The starting design is a 126-residue nanobody that rests all three CDR loops against a largely acidic patch of a helix-hairpin-helix domain-containing protein from Usitatibacter palustris. Every structure and effect on binding described here is computed, not measured.

Target: MDETPKELFMRTLKVEPSIAGELEAAGFTCLDEVAYVPQDELLEVANVPEAQLLELRRMARIYLLSAESGDSSGMPDV

Starting binder: QVQLVESGGGLVQAGDSLRLSCAASGRTSSLLAMAWFRQAPGKEREFVAAIYLRTGVTYYADSVRGRFTISKDNAKNTVNLRMNSLKSEDTAIYYCAAKQRVRGYDIYDENAYDYWGQGTQVTVSS

The two are predicted to dock like this:
């Protein structure tokens, strides 16, 4: 089933619909982007405090590391 | 900023395999994903395959799924496309592309990509 980016962020980052919506509106489509885009691009997300955006990045990185340990698809180094 | 150089193109026969490589240089540490697109004469450029560089998650066009494999070489900032069971329909200029910025387009859309190589010709003769 295809999740929207907003639904993905709500599920994985445990954020309110409004915050997930701001990430989607800014063009984020997956956790890889939240975790690894240049910081100045992450901090351009409107209506979300910078400290919260950095926390979301941290949470996205943690989620991706735990998903890698449980994921059986080919996993390259990062 | 980022330069992409494709290699490995050529003339092959239907049923053959071919391996394309794309080397990225410059400010590559912030790249999110790399992809291959192709353009046959008289057609729009179309998505072939992509890989997110940190996680290794891959995506394929339906027309190549099961025949083509995208992979990355972590040591060299290089992405490869192994193309098996080539068909005349695979004849095209193949372009490497790299995604650095969030653009509001999914990975399949050429507008998601910030940098492009000059292309390498693949010709599959029957």
């Amino acid at each position: 089933m295809d999740e929207t980016p907003k639904e993905l962020f709500m599920r994985t980052l445990k954020v309110e619909p409004s915050i997930a919506g701001e990430l989607e509106a800014a063009g984020f489509t997956c956790l890889d982007e939240v975790a690894y885009v240049p910081q100045d691009e992450l901090l351009e997300v409107a209506n979300v405090p910078e400290a919260q955006l950095l926390e979301l990045r941290r949470m996205a990185r943690i989620y991706l590391l735990s998903a890698e340990s449980g994921d059986s698809s080919g996993m390259p180094d990062v | 900023q980022v330069q992409l150089v494709e290699s490995g193109g050529g003339l092959v026969q239907a049923g053959d395999s071919l391996r394309l490589s794309c080397a990225a240089s410059g400010r590559t540490s912030s790249l999110l994903a790399m992809a291959w697109f192709r353009q046959a004469p008289g057609k729009e450029r179309e998505f072939v395959a992509a890989i997110y560089l940190r996680t290794g998650v891959t995506y394929y066009a339906d027309s190549v799924r099961g025949r083509f494999t995208i992979s990355k070489d972590n040591a060299k900032n290089t992405v490869n496309l192994r193309m098996n069971s080539l068909k005349s329909e695979d004849t095209a200029i193949y372009y490497c592309a790299a995604k650095q910025r969030v653009r509001g387009y999914d990975i399949y859309d050429e507008n998601a990509y910030d940098y492009w190589g000059q292309g390498t010709q693949v010709t599959v003769s029957s």

Numbering is sequential along each chain, not by an antibody scheme. In CDR1, Leu32 lies against target Tyr36 and Val37. In CDR2, Tyr52 and Thr55 hydrogen-bond to target Glu33 and Asp32, respectively, while Arg54 rests on target Tyr36. In CDR3, Lys99 forms a salt bridge with target Glu33, and Val102 nestles among target Gly27, Phe28, Glu33, Val37 and Glu41. Each round modifies the running best, and its substitutions carry forward only if the variant ranks higher.

Round 1 assesses Thr55 to Arg, replacing a hydrogen-bond partner of target Asp32. The binder is predicted to underperform the starting design. It cannot be placed reliably, suggesting that arginine is too long here despite its complementary charge.

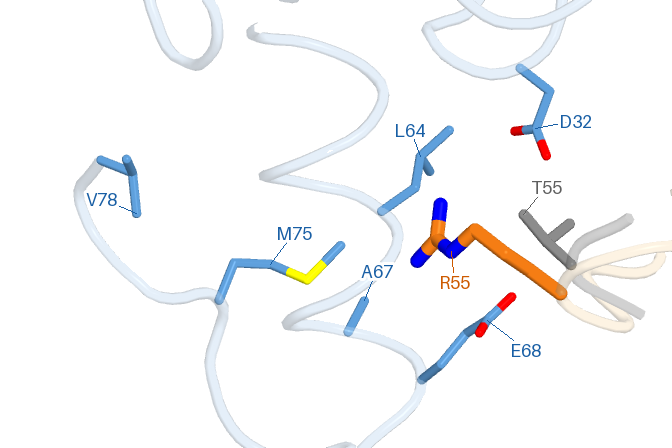
Thr55 to Arg near target Asp32 and Leu64, with the old side chain gray, the new one orange and target residues blue. Dashes in these pictures mark polar contacts in a single prediction; the text follows the consensus of the predictions, so the two can differ.

Round 2 changes Arg54, which rests on target Tyr36, to His. Predicted affinity increases, and His54 carries forward. Histidine keeps the contact, and its ring may suit the tyrosine better, although binder Val102 loses touch with target Val37.

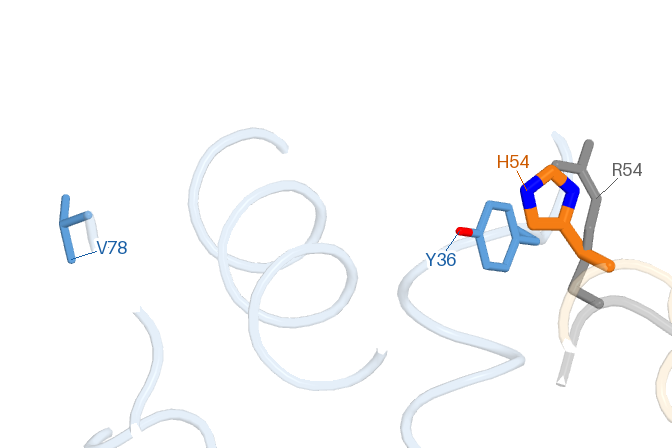
Arg54 to His beside target Tyr36.

Round 3 combines Lys99 to Met, Arg101 to Lys and Asp106 to Pro. The old residues respectively pair with target Glu33, lie against Glu41 and graze Thr29. Modelled binding deteriorates. Met99 and Lys101 only brush their partners, and Pro106 has no lasting contact. The lost salt bridge is a plausible cause, though not isolated here.

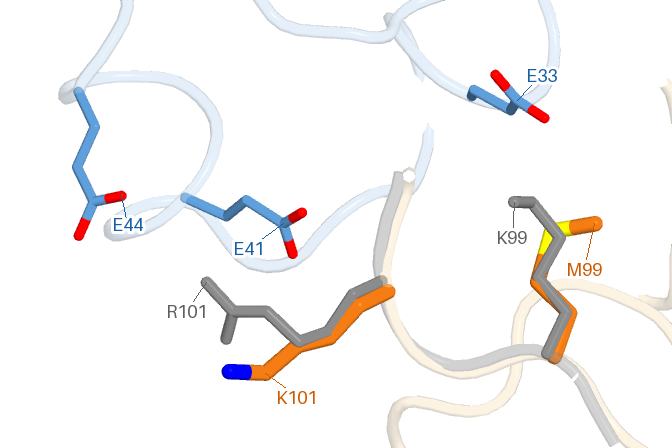
Lys99 to Met and Arg101 to Lys, with target Glu33 and Glu41.

Round 4 assesses Ser30 to Arg, at a faint contact with target Pro38, and Val102 to Asn, in the niche by target Phe28. The binder is expected to underperform the running best. No dependable pose emerges. A polar amide may be costly to bury in place of valine, but either substitution could be responsible.

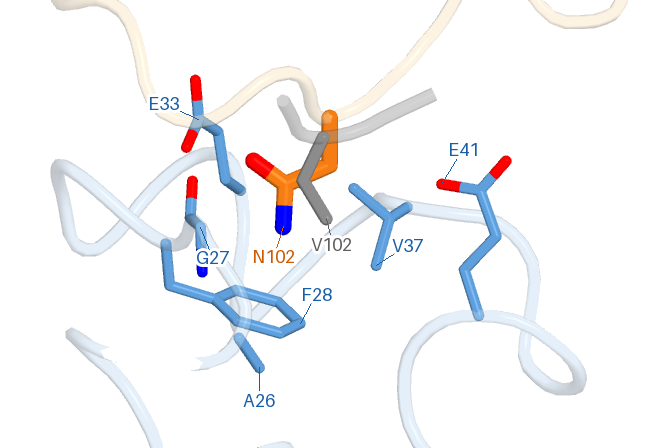
Val102 to Asn among target Gly27, Phe28, Glu33 and Glu41.

Round 5 introduces Val57 to Asn and Asp106 to Leu, where the old residues skim target Asp32 and Thr29, respectively. Predicted affinity increases greatly, and both are kept. Asn57 hydrogen-bonds to target Asp32, and Leu106 settles against target Thr29. Either contact may help, as may removing a negative charge near an acidic surface.

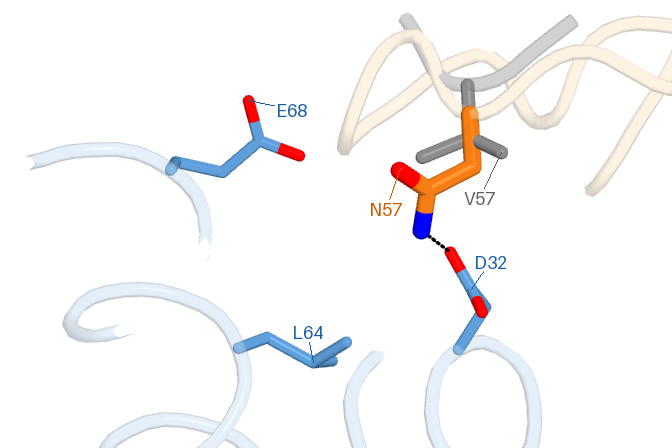
Val57 to Asn near target Asp32 and Leu64.

Round 6 brings His54 to Arg, Tyr59 to Phe and Ile107 to Lys. The histidine rests on target Tyr36, the tyrosine grazes target Asp32, and the isoleucine has no regular partner. Relative to the running best, computed binding deteriorates. Arg54 keeps the Tyr36 contact, while Phe59 meets Asp77 and Val78 at the target's C-terminus and Lys107 hydrogen-bonds to that valine's backbone. These added contacts do not explain the decline.

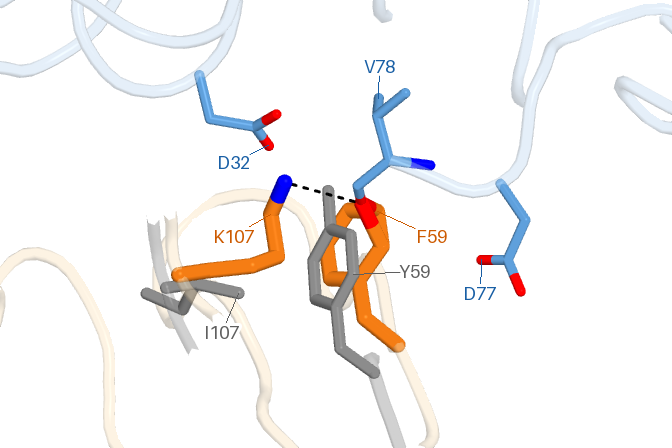
Tyr59 to Phe and Ile107 to Lys, with target Asp32, Asp77 and Val78.

Round 7 assesses His54 to Arg and Ile107 to Lys again, now with Leu106 to Ser, replacing the leucine against target Thr29. The binder is predicted to outperform the running best, and all three carry forward. The pose shifts: Lys107 hydrogen-bonds to the side chain and backbone of target Thr29, which Ser106 only brushes, and Arg54 stays on target Tyr36. Binder Arg101 gains packing against target Pro38 and a salt bridge to Asp40. These gains probably outweigh some lost contacts and the approach of binder Asp62 to the like-charged target Asp2.

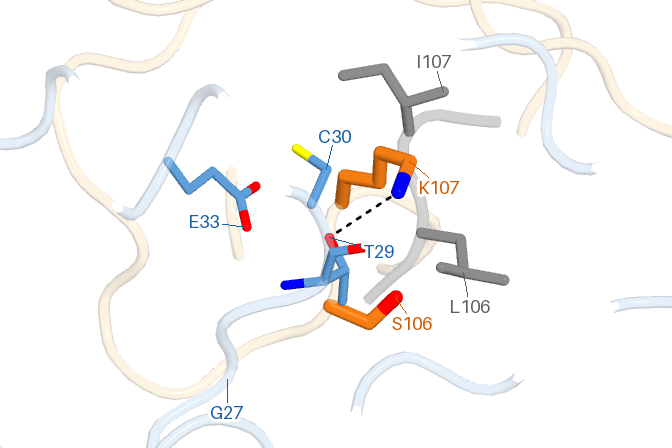
Ile107 to Lys and Leu106 to Ser, with target Gly27 and Thr29.

Round 8 pairs Tyr59 to Asn with Lys107 to Ser. The tyrosine skims target Cys30 and Asp32, and the lysine holds target Thr29. Affinity is expected to decrease sharply. In a shifted pose, Asn59 meets target Asp77 and Ser107 finds no stable partner. Serine may be too short to reach Thr29, although the two effects are not separated.

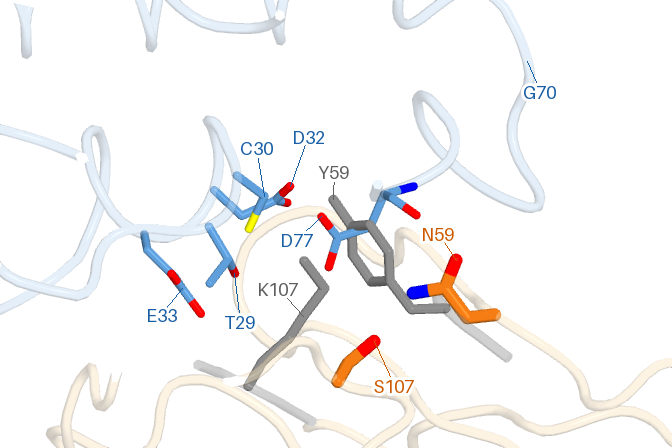
Tyr59 to Asn and Lys107 to Ser, with target Thr29, Asp32 and Asp77.

Round 9 takes Gly104, whose backbone hydrogen-bonds to that of target Ala26, to Trp. Modelled binding deteriorates greatly. Trp104 keeps the bond and adds packing against Ala26, but binder Arg101 releases target Pro38 and Asp40, and binder Arg103 loses its backbone bond to target Glu41. The bulky ring probably distorts CDR3.

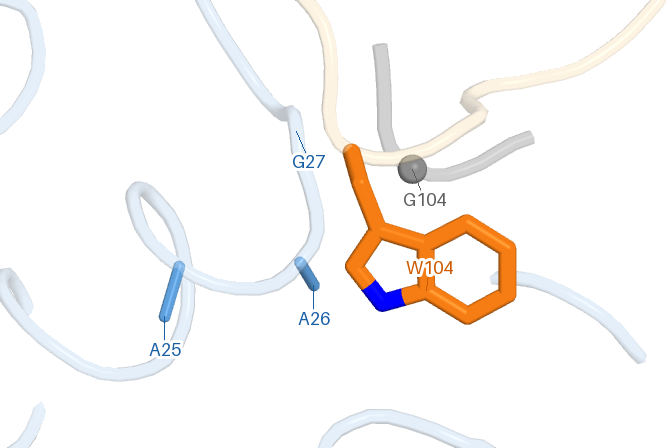
Gly104 to Trp beside target Ala25, Ala26 and Gly27.

Round 10 assesses Thr55 to Gln, Val102 to Ala and Gly104 to Asn. On the target, the threonine touches Asp32 and Leu64, the valine fills the Phe28 niche, and the glycine bonds to Ala26. The binder is predicted to fall far below the running best. Its placement is uncertain, so an underfilled niche and crowding at binder positions 55 and 104 are only possible explanations.

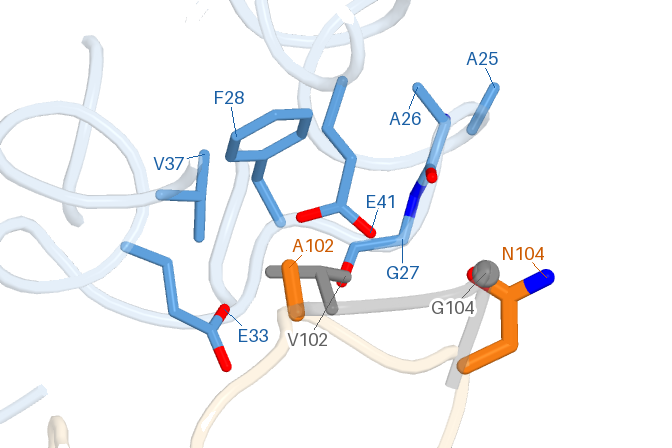
Val102 to Ala and Gly104 to Asn, with target Ala26, Phe28 and Glu41.

Round 11 changes Lys99, the salt-bridge partner of target Glu33, to Gly. Predicted affinity drops steeply. Gly99 makes no lasting contact, and binder Lys107 loses its bond to the backbone of target Thr29. Consistent with round 3, the position appears to need a positive charge that reaches the glutamate.

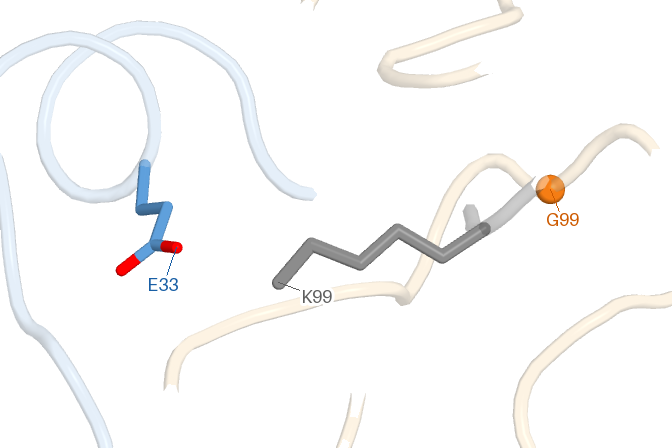
Lys99 to Gly opposite target Glu33.

Round 12 reverts only Lys107 to Ile, replacing the side chain bonded to target Thr29. Computed binding deteriorates severely. Isoleucine has no consistent contact, and binder Arg103 loses its backbone bond to target Glu41. This isolates the lysine's value in the running best, which probably comes from its reach and hydrogen-bonding amine.

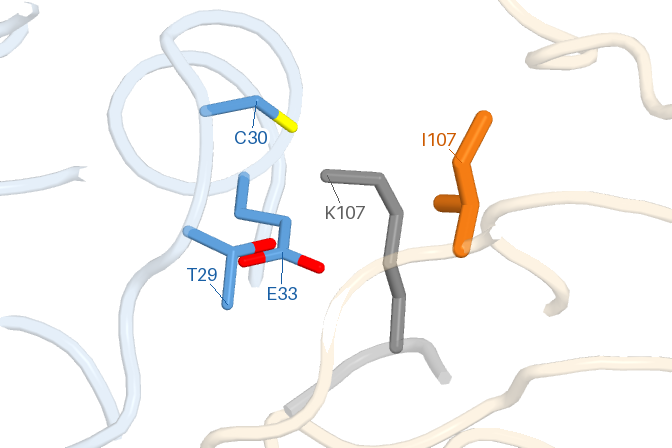
Lys107 to Ile near target Thr29, Cys30 and Glu33.

Round 13 assesses Tyr52 to Lys. The tyrosine covers target Cys30, Asp32 and Glu33 and hydrogen-bonds to the glutamate. The binder is expected to underperform the running best by a wide margin. No reliable pose is found, suggesting that positive charge cannot replace the ring's flat surface and hydroxyl.

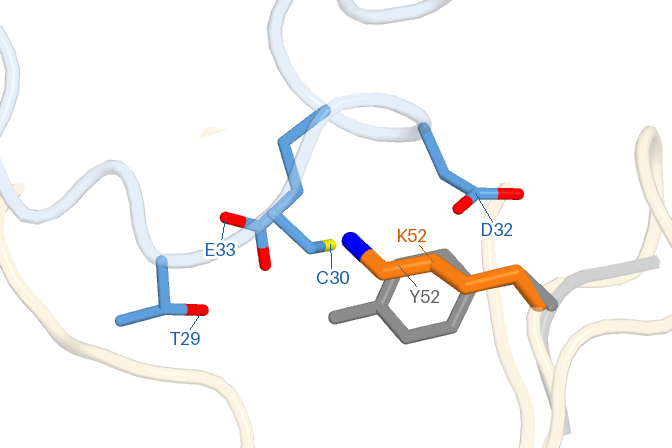
Tyr52 to Lys, laid onto the earlier design's pose, with target Cys30, Asp32 and Glu33.

Round 14 changes binder Leu32, which leans on target Tyr36, to Glu. Affinity is predicted to decrease greatly. The new glutamate presses against target Glu33, so a hydrophobic contact is probably traded for charge repulsion.

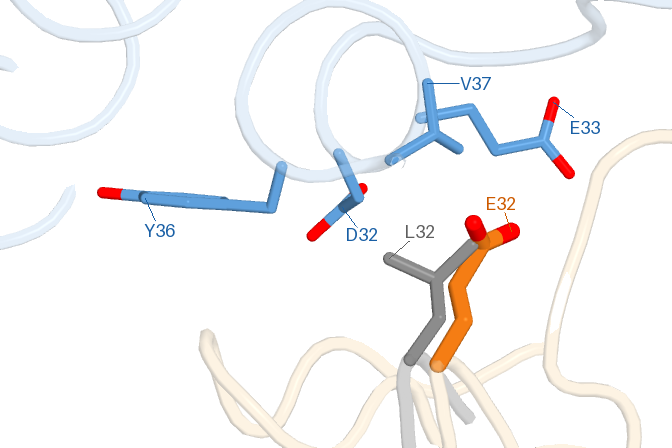
Binder Leu32 to Glu near target Glu33 and Tyr36.

Round 15 combines Tyr52 to Arg with Asn57 to Glu, replacing hydrogen-bond partners of target Glu33 and Asp32, respectively. Modelled binding deteriorates sharply. The variant has no trustworthy pose. Losing the aromatic ring and placing an acid by target Asp32 could each contribute.

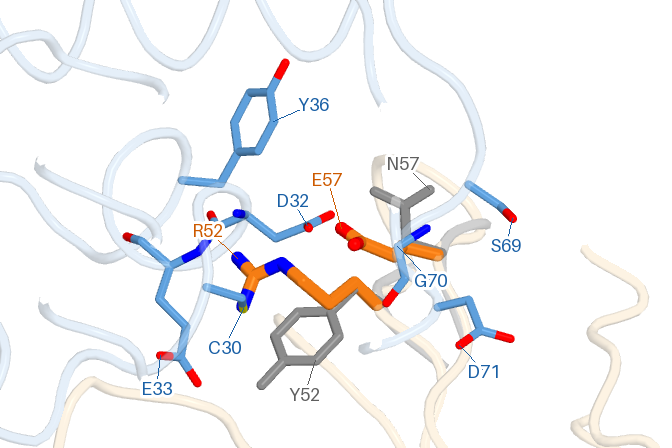
Tyr52 to Arg and Asn57 to Glu, laid onto the earlier design's pose, with target Cys30, Asp32 and Glu33.

Round 16 assesses Ser106 to Arg and Lys107 to Leu. The serine grazes target Gly27 and Thr29, while the lysine bonds to that threonine. The binder is predicted to trail far behind the running best. The pose moves, with Arg106 bonding to the backbone of target Glu3, Leu107 lacking a steady partner, and Arg101 leaving target Pro38 and Asp40. Given round 12, losing the lysine may be explanation enough.

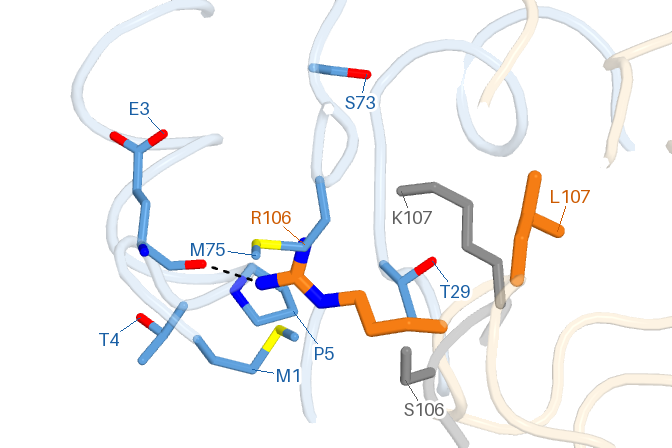
Ser106 to Arg and Lys107 to Leu near target Glu3 and Thr29, with the old binder laid onto the new pose.

Round 17 introduces Arg101 to Val, Val102 to Leu and Gly104 to His. On the target, the arginine engages Pro38, Asp40 and Glu41, the valine occupies the Phe28 niche, and the glycine bonds to Ala26. Predicted affinity decreases greatly. Leu102 keeps its contacts and adds target Val37, but Val101 merely brushes target Glu41, and His104 touches target Ala26 without the backbone bond. The lost polar interactions probably outweigh the extra packing, though no substitution is isolated.

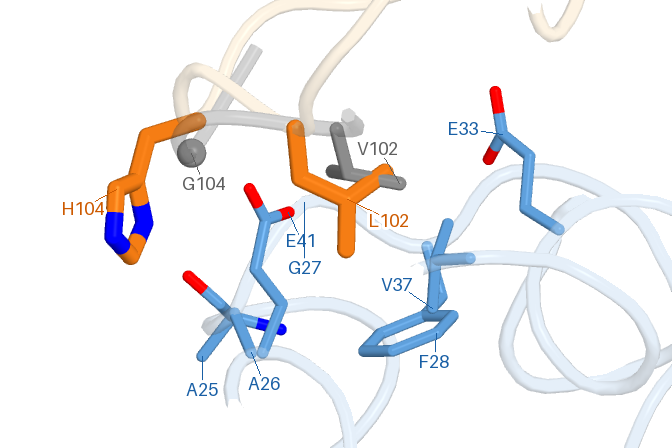
Val102 to Leu and Gly104 to His, with target Ala26, Phe28 and Val37.

The best design overall comes from round 7. It has a confidently modelled interface and is predicted to bind far better than the start. Its net substitutions are Val57 to Asn, Asp106 to Ser and Ile107 to Lys, since position 54 returns to Arg.

Final binder: QVQLVESGGGLVQAGDSLRLSCAASGRTSSLLAMAWFRQAPGKEREFVAAIYLRTGNTYYADSVRGRFTISKDNAKNTVNLRMNSLKSEDTAIYYCAAKQRVRGYSKYDENAYDYWGQGTQVTVSS

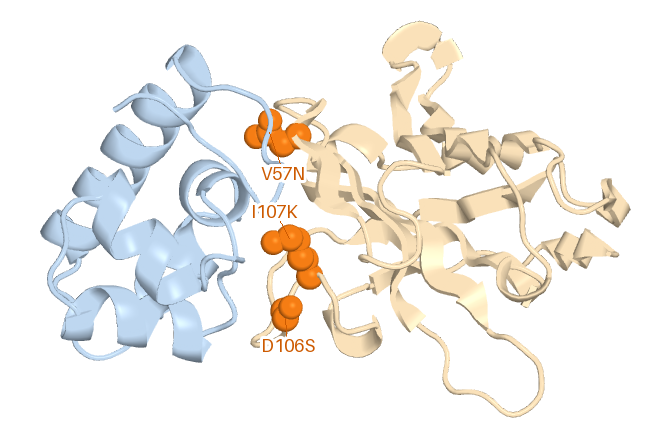
The final complex, with the target pale blue, the binder pale orange and side chains that differ from the start as orange spheres.

The predictions favor a binder that meets this target's acids with well-placed donors and charges: Thr55 and Asn57 at target Asp32, aromatic Tyr52 and cationic Lys99 at target Glu33, and Arg101 at target Asp40. They also favor a long donor, Lys107, at target Thr29, hydrophobic Leu32 against target Tyr36, an aliphatic residue such as Val102 by target Phe28, and a minimal Gly104 against target Ala26. Single substitutions support the choices at binder positions 32, 52, 55, 99, 104 and 107, whereas 57, 101 and 102 are tested only in combination. Position 54 accepts Arg or His, with His ahead in the only direct comparison.

The predictions disfavor acids facing the acidic patch, bulk at position 104 and the loss of either Lys99 or Lys107. They also disfavor adding positive charge regardless of fit, as at positions 52 and 55, where shape and hydrogen-bond geometry appear to matter more.